The target is a VRR-NUC domain-containing protein.

Target sequence: MTTPEGQNTLFLKQACKKLGITAFKLGFEGTVGAPDWLLMRDGRHILIELKAKKGRLSPQQQRMIRTLEDEGAFEVFVCHDTDSIKTAICWGLFGGVNVTRDL

Starting nanobody, numbered sequentially along the chain: QVQLQESGGGLVQAGGSLRLSCTTSGRGSGRLHVSWFRQAPGEEREFVGAIFWRRGRTYYADSVKGRFTISRDNAKNTFYLQMNSLKTEDTAVYYCAAQQWIVNLKEPENMDYWGQGTQVTVSS

Folding the sequences together gives this model.
């Protein structure tokens, strides 16, 4: 039995493996607030920030997300449960098709 | 600070069309991810569709896909919900809502800002 945070990370990894998504855990050297994961598939990519608490980002995370959006045109999803991870994957990588029903 | 104002609701015959507008104002209102929700009497608020700020990508609930289209006009700070082929079951109060961060745009509790709603009534 794992913590809710560990369960979300495990779910993310398993979903990516099952759906053919390339996933990398991120860190930006010399900078704080990087999103936790880069997910890529078939010419599409998204960034995922995993949170234990719904909707709460640190000031450093908020600033980093804004920079990534403004300068890199990234879409950054903040996810706090398996449902939000599923939505991020479907909308971000599969054009809104629900590929996560059996996960 | 950020304010959302819906308009365009009214009475329309089944099979008809209606366009709702959501005008945004205030600091930060140019970078909003916008969702449309609707609520019929006695029912829970239902996701209708969403548009992402950066690339303008749109997503729709299955019940409206192919009939409703979300768009925006950045010069007018306005988002639109074009509703075609309306059915009596589309009768509801429609709300625009927004987030500054993409936190599951289908969930009402994740919205940072809400409009007050506009009534759409579809008669048979």
């Amino acid at each position: 039995m794992t913590t809710p945070e560990g369960q979300n990370t495990l779910f993310l990894k398993q979903a990516c493996k099952k759906l053919g998504i390339t996933a990398f855990k991120l860190g930006f050297e010399g900078t704080v607030g990087a999103p936790d994961w880069l997910l890529m598939r078939d010419g599409r990519h998204i960034l995922i920030e995993l949170k234990a608490k719904k909707g709460r980002l640190s000031p450093q995370q908020q600033r980093m997300i804004r920079t990534l959006e403004d300068e890199g045109a990234f879409e950054v999803f903040v996810c706090h449960d398996t449902d939000s991870i599923k939505t991020a994957i479907c909308w971000g990588l599969f054009g809104g098709v629900n590929v996560t029903r059996d996960l | 600070q950020v304010q959302l104002q819906e308009s365009g609701g009214g009475l329309v015959q089944a099979g008809g069309s209606l366009r709702l507008s959501c005008t945004t104002s205030g600091r930060g209102s140019g970078r909003l991810h916008v969702s449309w929700f609707r609520q019929a009497p006695g029912e829970e608020r239902e996701f209708v569709g969403a548009i992402f700020w950066r690339r303008g990508r749109t997503y729709y609930a299955d019940s409206v896909k192919g009939r409703f289209t979300i768009s925006r006009d950045n010069a007018k700070n306005t988002f639109y919900l074009q509703m075609n082929s309306l059915k009596t079951e589309d009768t509801a109060v429609y709300y625009c809502a927004a987030q500054q961060w993409i936190v599951n745009l289908k969930e009402p509790e994740n919205m940072d800002y809400w409009g007050q709603g506009t009534q759409v009534t579809v008669s048979s």

All structures and changes in binding described here are computed predictions, and none has been checked by experiment.

## Mutant 1: K106A

The starting nanobody is the first template. Its Lys106, in CDR3, lies against target Thr87 and Trp91, and K106A trims it to a methyl group. Predicted affinity is essentially unchanged, so the template stays. Ala106 still touches Trp91, while binder Asn104 gains a hydrogen bond to Thr87. The lysine's length and charge appear dispensable.

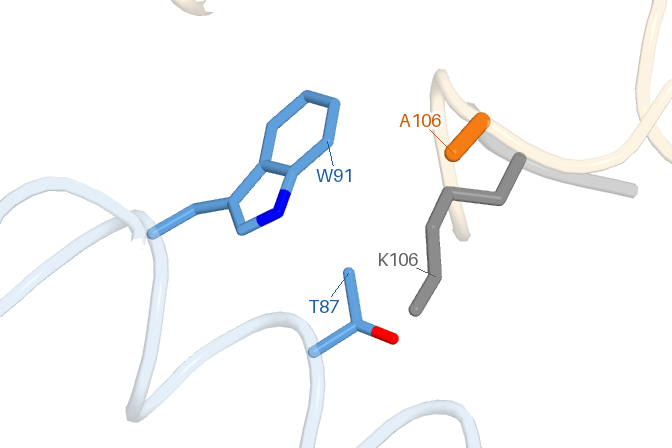
K106A beside Thr87 and Trp91, with the old side chain gray, the new one orange and target residues blue. Dashes in these pictures mark polar contacts in a single prediction; the text counts only contacts that most of the models share.

## Mutant 2: Q100E

Q100E puts a negative charge on CDR3 Gln100, whose backbone hydrogen-bonds to target Arg66. Predicted affinity holds level, and the substitution is not kept. Glu100 only grazes Arg66, without forming a salt bridge. Placing opposite charges near each other does not ensure that they pair.

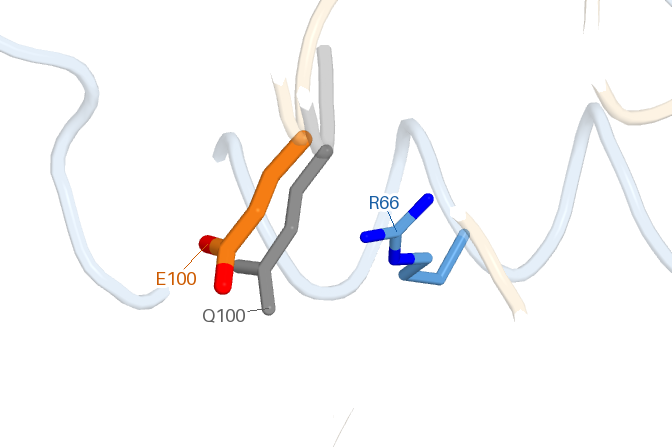
Q100E with target Arg66.

## Mutant 3: R54G/Q100Y

In CDR2, Arg54 hydrogen-bonds to the backbone of target Glu69 and touches Ala73. This mutant removes its side chain and also replaces binder Gln100 with tyrosine. There is no appreciable change in predicted affinity, and the template stands.

Gly54 has little contact, but Tyr100 keeps the backbone bond to target Arg66. Binder His33 and Trp53 gain hydrogen bonds to target Glu69 and Asp70, respectively, which may offset the missing arginine.

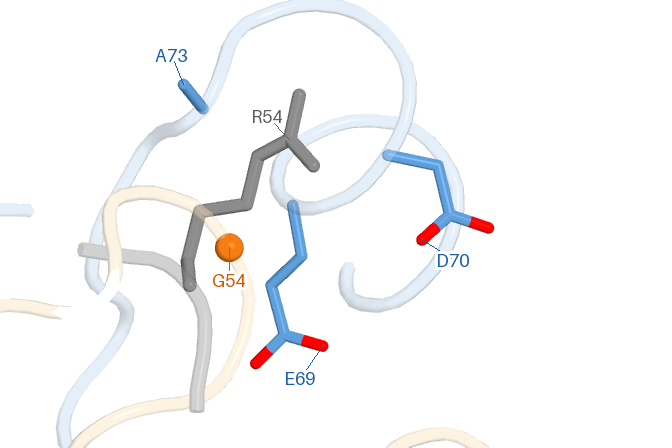
R54G with target Glu69, Asp70 and Ala73.

## Mutant 4: Y59W/W101E

Tyr59 of CDR2 hydrogen-bonds to the backbone of target Trp91 and rests against Trp91, Gly95 and Gly96. Trp101 of CDR3 covers target Leu57, Gln62, Ile65 and Arg66. With Y59W/W101E, predicted affinity decreases sharply, and the mutant is dropped.

The complex cannot be modelled reliably, so its contacts are unknown. Putting a carboxylate against leucine and isoleucine is plausibly costly, but so is replacing the tyrosine with a bulkier ring that lacks its hydroxyl.

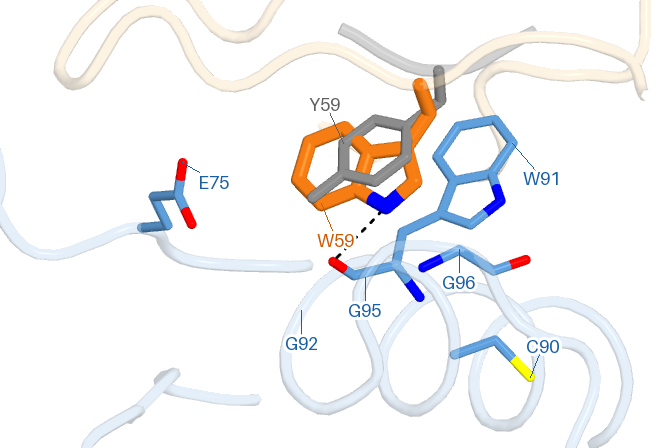
Y59W with target residues including Trp91, Gly95 and Gly96.

## Mutant 5: F52Y

F52Y adds a hydroxyl to CDR2 Phe52, which sits among target Glu75, Phe77 and Trp91. Predicted affinity decreases, so phenylalanine stays. No dependable binding geometry emerges. One possibility is that this largely aromatic patch offers the hydroxyl too little room or no suitable partner.

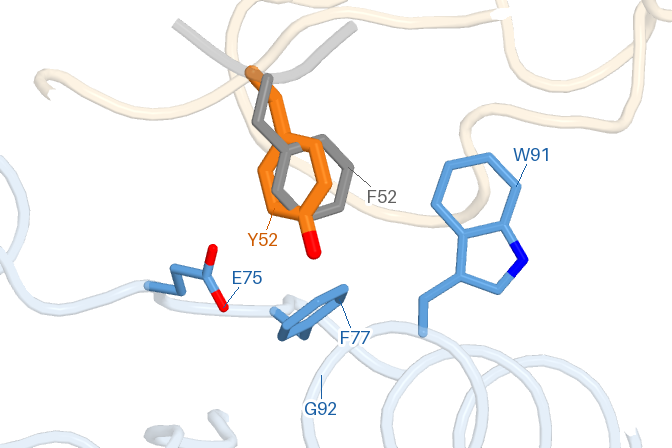
F52Y with target Glu75, Phe77, Trp91 and Gly92.

## Mutant 6: R55V/R57S

Two CDR2 arginines are replaced. Arg55 only brushes target Ala73 and Glu75, whereas Arg57 forms a salt bridge with Glu75 and a hydrogen bond to the Trp91 backbone. The pair decreases predicted affinity and is set aside. The binder's placement is uncertain, though removing two positive charges near an acidic residue may contribute.

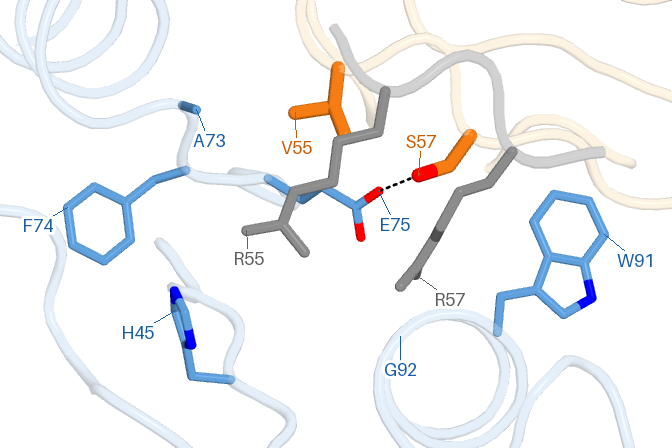
R55V and R57S with target residues including Ala73, Glu75 and Trp91.

## Mutant 7: R54V/E107K

Binder Arg54, which contacts target Glu69 and Ala73, now becomes valine. CDR3 Glu107, which has no steady target contact, becomes lysine. Predicted affinity increases, and this mutant becomes the template.

Val54 nestles against target Glu69, Ala73 and Glu75, Lys107 just reaches target Asp83, and binder Asn104 gains a hydrogen bond to target Thr87. Compact packing at position 54 and a more suitable charge at 107 could both help, but their effects are not separated.

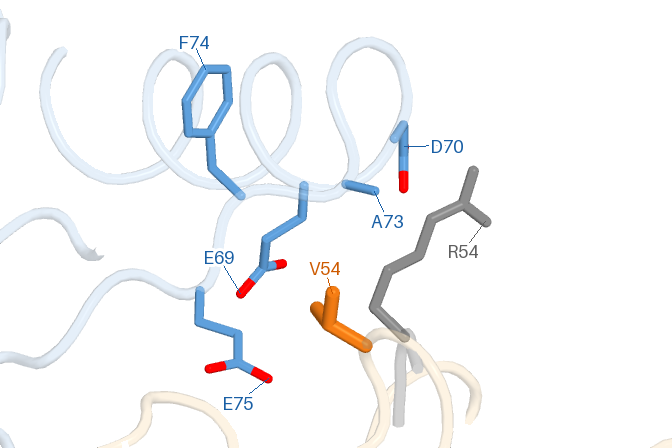
R54V with target Glu69, Asp70, Ala73, Phe74 and Glu75.

## Mutant 8: I102P

Ile102 of CDR3 lies along a target strand, touching Val76 and Phe77 and pairing backbone to backbone with Val78. When proline takes its place, predicted affinity decreases, and the template is retained. Pro102 preserves the backbone bond but loses the packing against both neighbours. This suggests that the side chain's hydrophobic contact matters in addition to the strand pairing.

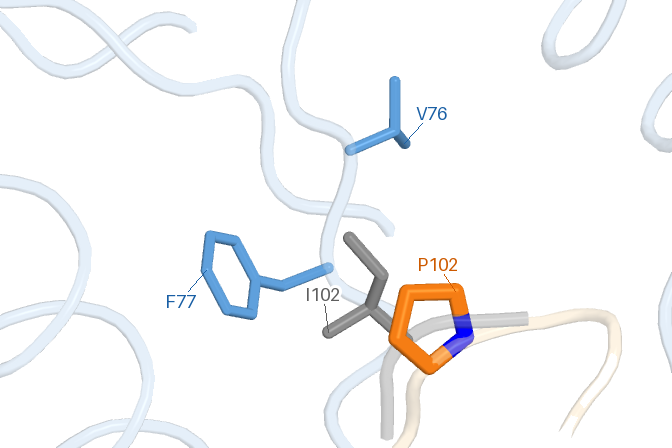
I102P with target Val76 and Phe77.

## Mutant 9: R57F

Binder Arg57 pairs with target Glu75 and bonds to the Trp91 backbone, but it also sits near the like charge of target Arg44. R57F leaves predicted affinity about where it was and is not adopted.

Phe57 simply leans on Glu75. Relief of repulsion may balance the lost polar bonds. The salt bridge thus seems replaceable, so its loss alone is an unlikely explanation for mutant 6.

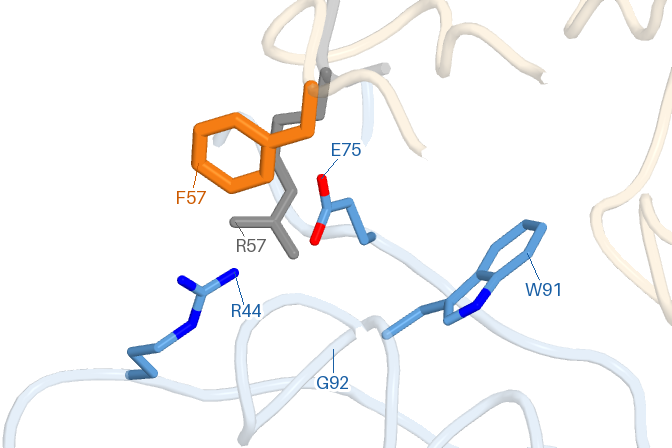
R57F with target Arg44, Glu75, Trp91 and Gly92.

## Mutant 10: K106P

Binder Lys106, still against target Thr87 and Trp91, is changed to proline. The result is an increase in predicted affinity, and K106P joins the template.

Pro106 keeps both contacts. Binder Val103 gains packing against target Val78, Asn104 gains a backbone bond to the same residue, and binder His33 bonds to target Glu69. Some packing by binder Ala50 and Tyr59 is lost. Since alanine here made no difference in the earlier template, the benefit probably comes from proline's ring shaping the loop.

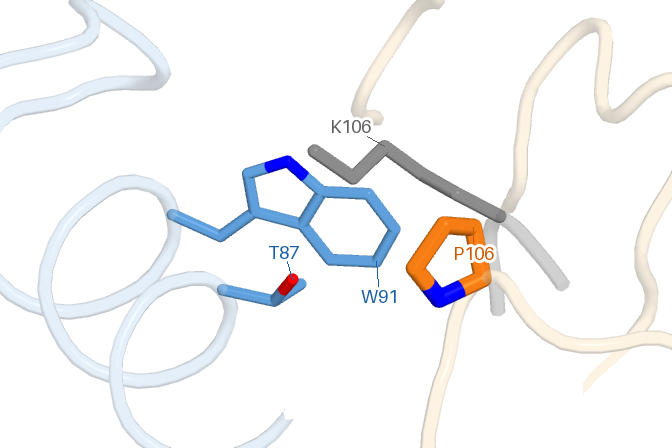
K106P with target Thr87 and Trp91.

## Mutant 11: W101F

W101F puts a smaller aromatic ring where binder Trp101 meets target Leu57 and the helix bearing Gln62, Ile65 and Arg66. Predicted affinity increases, and the substitution is carried forward. Phe101 touches the same residues, so the contacts do not explain the gain. The smaller, wholly nonpolar ring may just fit more comfortably.

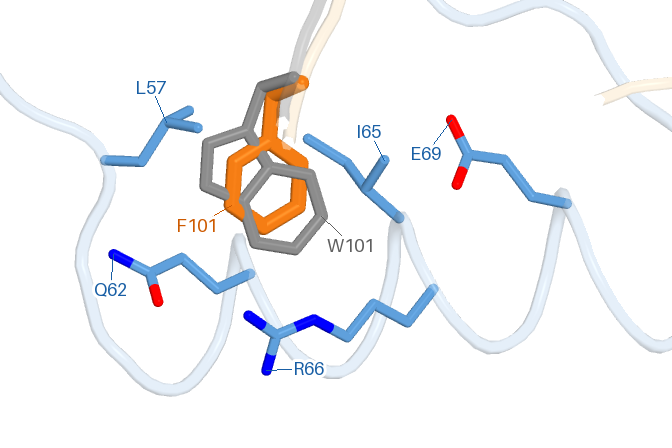
W101F with target Leu57, Gln62, Ile65, Arg66 and Glu69.

## Mutant 12: R57T/N104Y

In this template, Arg57 pairs with target Glu75 and bonds to the Gly92 backbone. Binder Asn104 hydrogen-bonds to target His80 and Ser84 as well as pairing with the Val78 backbone. R57T/N104Y brings a large decrease in predicted affinity and is discarded.

Thr57 hydrogen-bonds to Glu75. Tyr104 still touches His80 but reaches toward target Lys54 and Gly55, giving up the asparagine's bonds. Binder Leu105 and Pro106 also lose contacts with target Thr87. Because position 57 tolerated phenylalanine, disruption around 104 is the likelier cause, although it is not isolated.

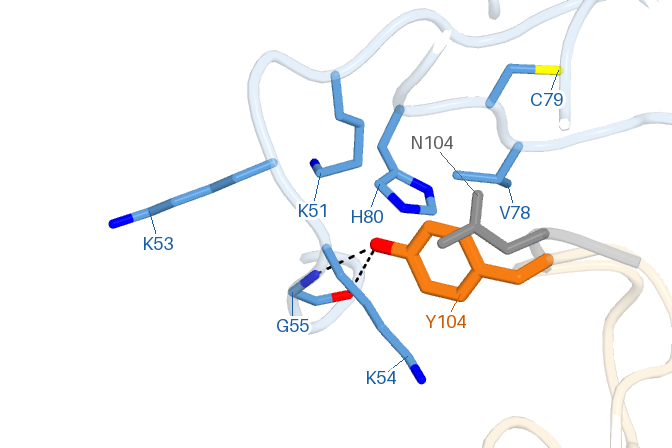
N104Y with target residues including Lys54, Gly55, Val78 and His80.

## Mutant 13: F52L/W53R/R55Y

Three CDR2 residues change together. Phe52 contacts target Glu75, Phe77 and Trp91, while Trp53 touches target Glu69 and Arg55 touches target Ala73. Predicted affinity increases, and all three substitutions enter the template.

Leu52 retains only the Phe77 contact. Arg53 forms salt bridges with Glu69 and Asp70 on the target helix, and Tyr55 lies over Ala73 and Glu75, hydrogen-bonding to the Ala73 backbone. These polar interactions plausibly outweigh the reduced packing at 52, but the gain belongs to the set.

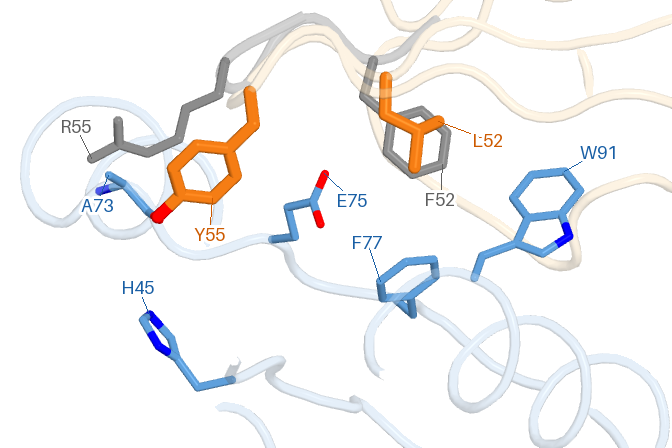
F52L and R55Y with target His45, Ala73, Glu75, Phe77 and Trp91.

## Mutant 14: R53D

R53D reverses the charge of binder Arg53, the partner of target Glu69 and Asp70. Predicted affinity decreases, and arginine is kept. Asp53 makes no lasting contact with the target. Its short, acidic side chain is probably repelled, which supports a role for positive charge here.

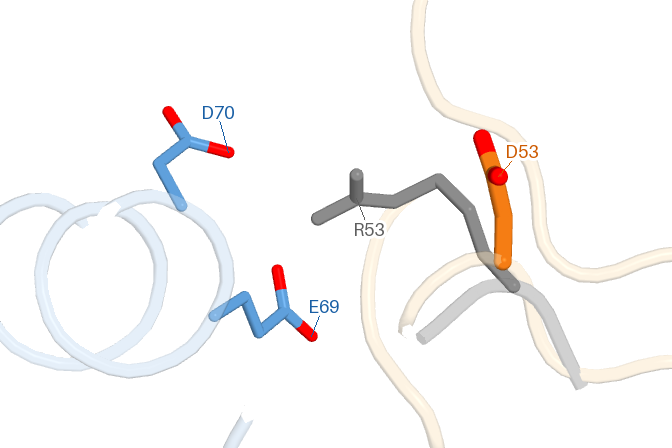
R53D with target Glu69 and Asp70.

## Mutant 15: R57L/I102M/N104H

This mutant replaces binder Arg57, paired with target Glu75; Ile102, against target Phe77 and Val78; and Asn104, bonded to target Val78, His80 and Ser84. Predicted affinity decreases steeply, leaving the template in place.

Leu57 loses the salt bridge, while Met102 reproduces the isoleucine's contacts. His104 keeps a hydrogen bond to His80 but loses those to Val78, Ser84 and the His80 backbone. Binder Tyr55 also lets go of target Ala73. The broken network at 104 is again a likely contributor, though the other substitutions may share the cost.

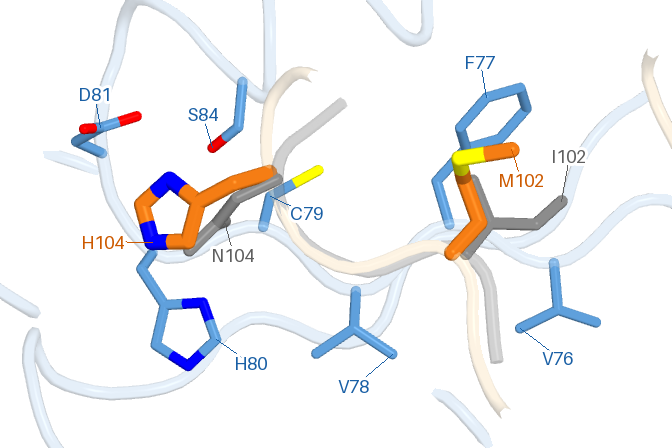
I102M and N104H with target residues including Phe77, Val78, His80 and Ser84.

## Mutant 16: Y55T/N104S

Smaller polar residues replace binder Tyr55, which covers target Ala73 and Glu75, and Asn104, with its bonds to target Val78, His80 and Ser84. A large decrease in predicted affinity follows, and neither substitution is kept.

Thr55 bonds to Glu75 but leaves Ala73. Ser104 keeps the Val78 pairing, loses His80 and shifts toward target Thr87 and Ala88, while binder Leu105 loses its contacts with target Thr87 and Trp91. The new contacts apparently cannot replace the old, and either substitution could be responsible.

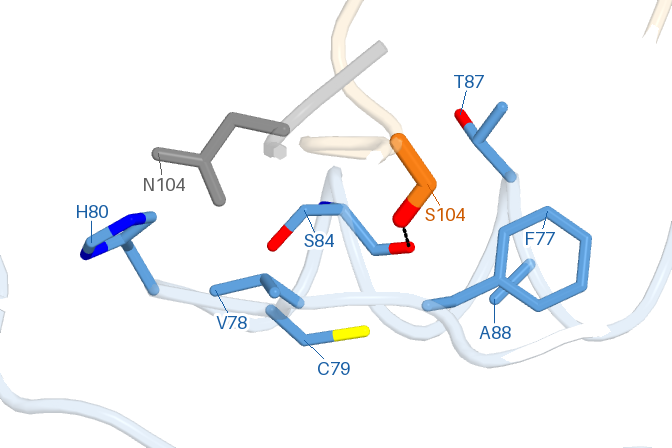
N104S with target residues including Val78, His80, Ser84, Thr87 and Ala88.

## The design and its interface

Mutant 13 is the best design overall, with predicted affinity far above that of the start and a confidently modelled interface. It carries F52L/W53R/R54V/R55Y/W101F/K106P/E107K.

Final sequence: QVQLQESGGGLVQAGGSLRLSCTTSGRGSGRLHVSWFRQAPGEEREFVGAILRVYGRTYYADSVKGRFTISRDNAKNTFYLQMNSLKTEDTAVYYCAAQQFIVNLPKPENMDYWGQGTQVTVSS

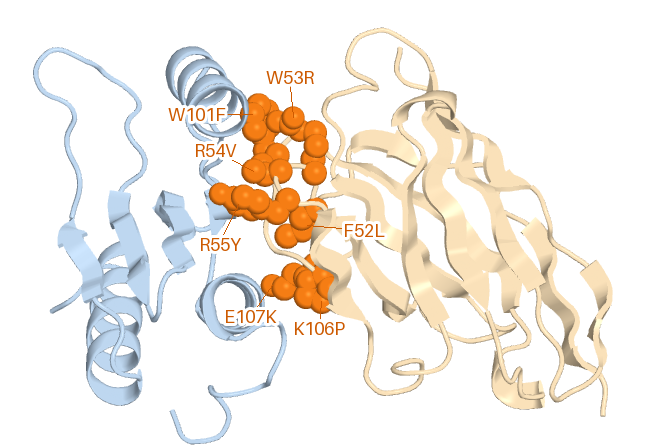
The whole final complex, with the target pale blue, the binder pale orange and side chains that differ from the start as orange spheres.

In CDR3, the predictions favor phenylalanine at 101 against target Leu57 and Ile65, a hydrophobic side chain such as isoleucine at 102 against target Phe77, and proline at 106 beside target Thr87 and Trp91. They also favor keeping Asn104 and its bonds to target Val78, His80 and Ser84. Every mutant replacing it fares much worse, although each carries other substitutions too.

In CDR2, they favor a nonpolar residue at 52, a positive charge at 53 facing target Glu69 and Asp70, and valine at 54 and tyrosine at 55 around target Ala73. The support for Val54 and Tyr55 comes from combined substitutions, as does that for CDR3 Lys107, which ends up paired with target Asp81. Binder Phe47, Ala50, Tyr59 and Leu105 surround target Trp91, while positions 57 and 100 tolerate some variation.

The predictions argue against an acidic residue at 53 and probably at 101, tyrosine at 52, proline at 102, and changes that disturb the hydrogen bonds around 104.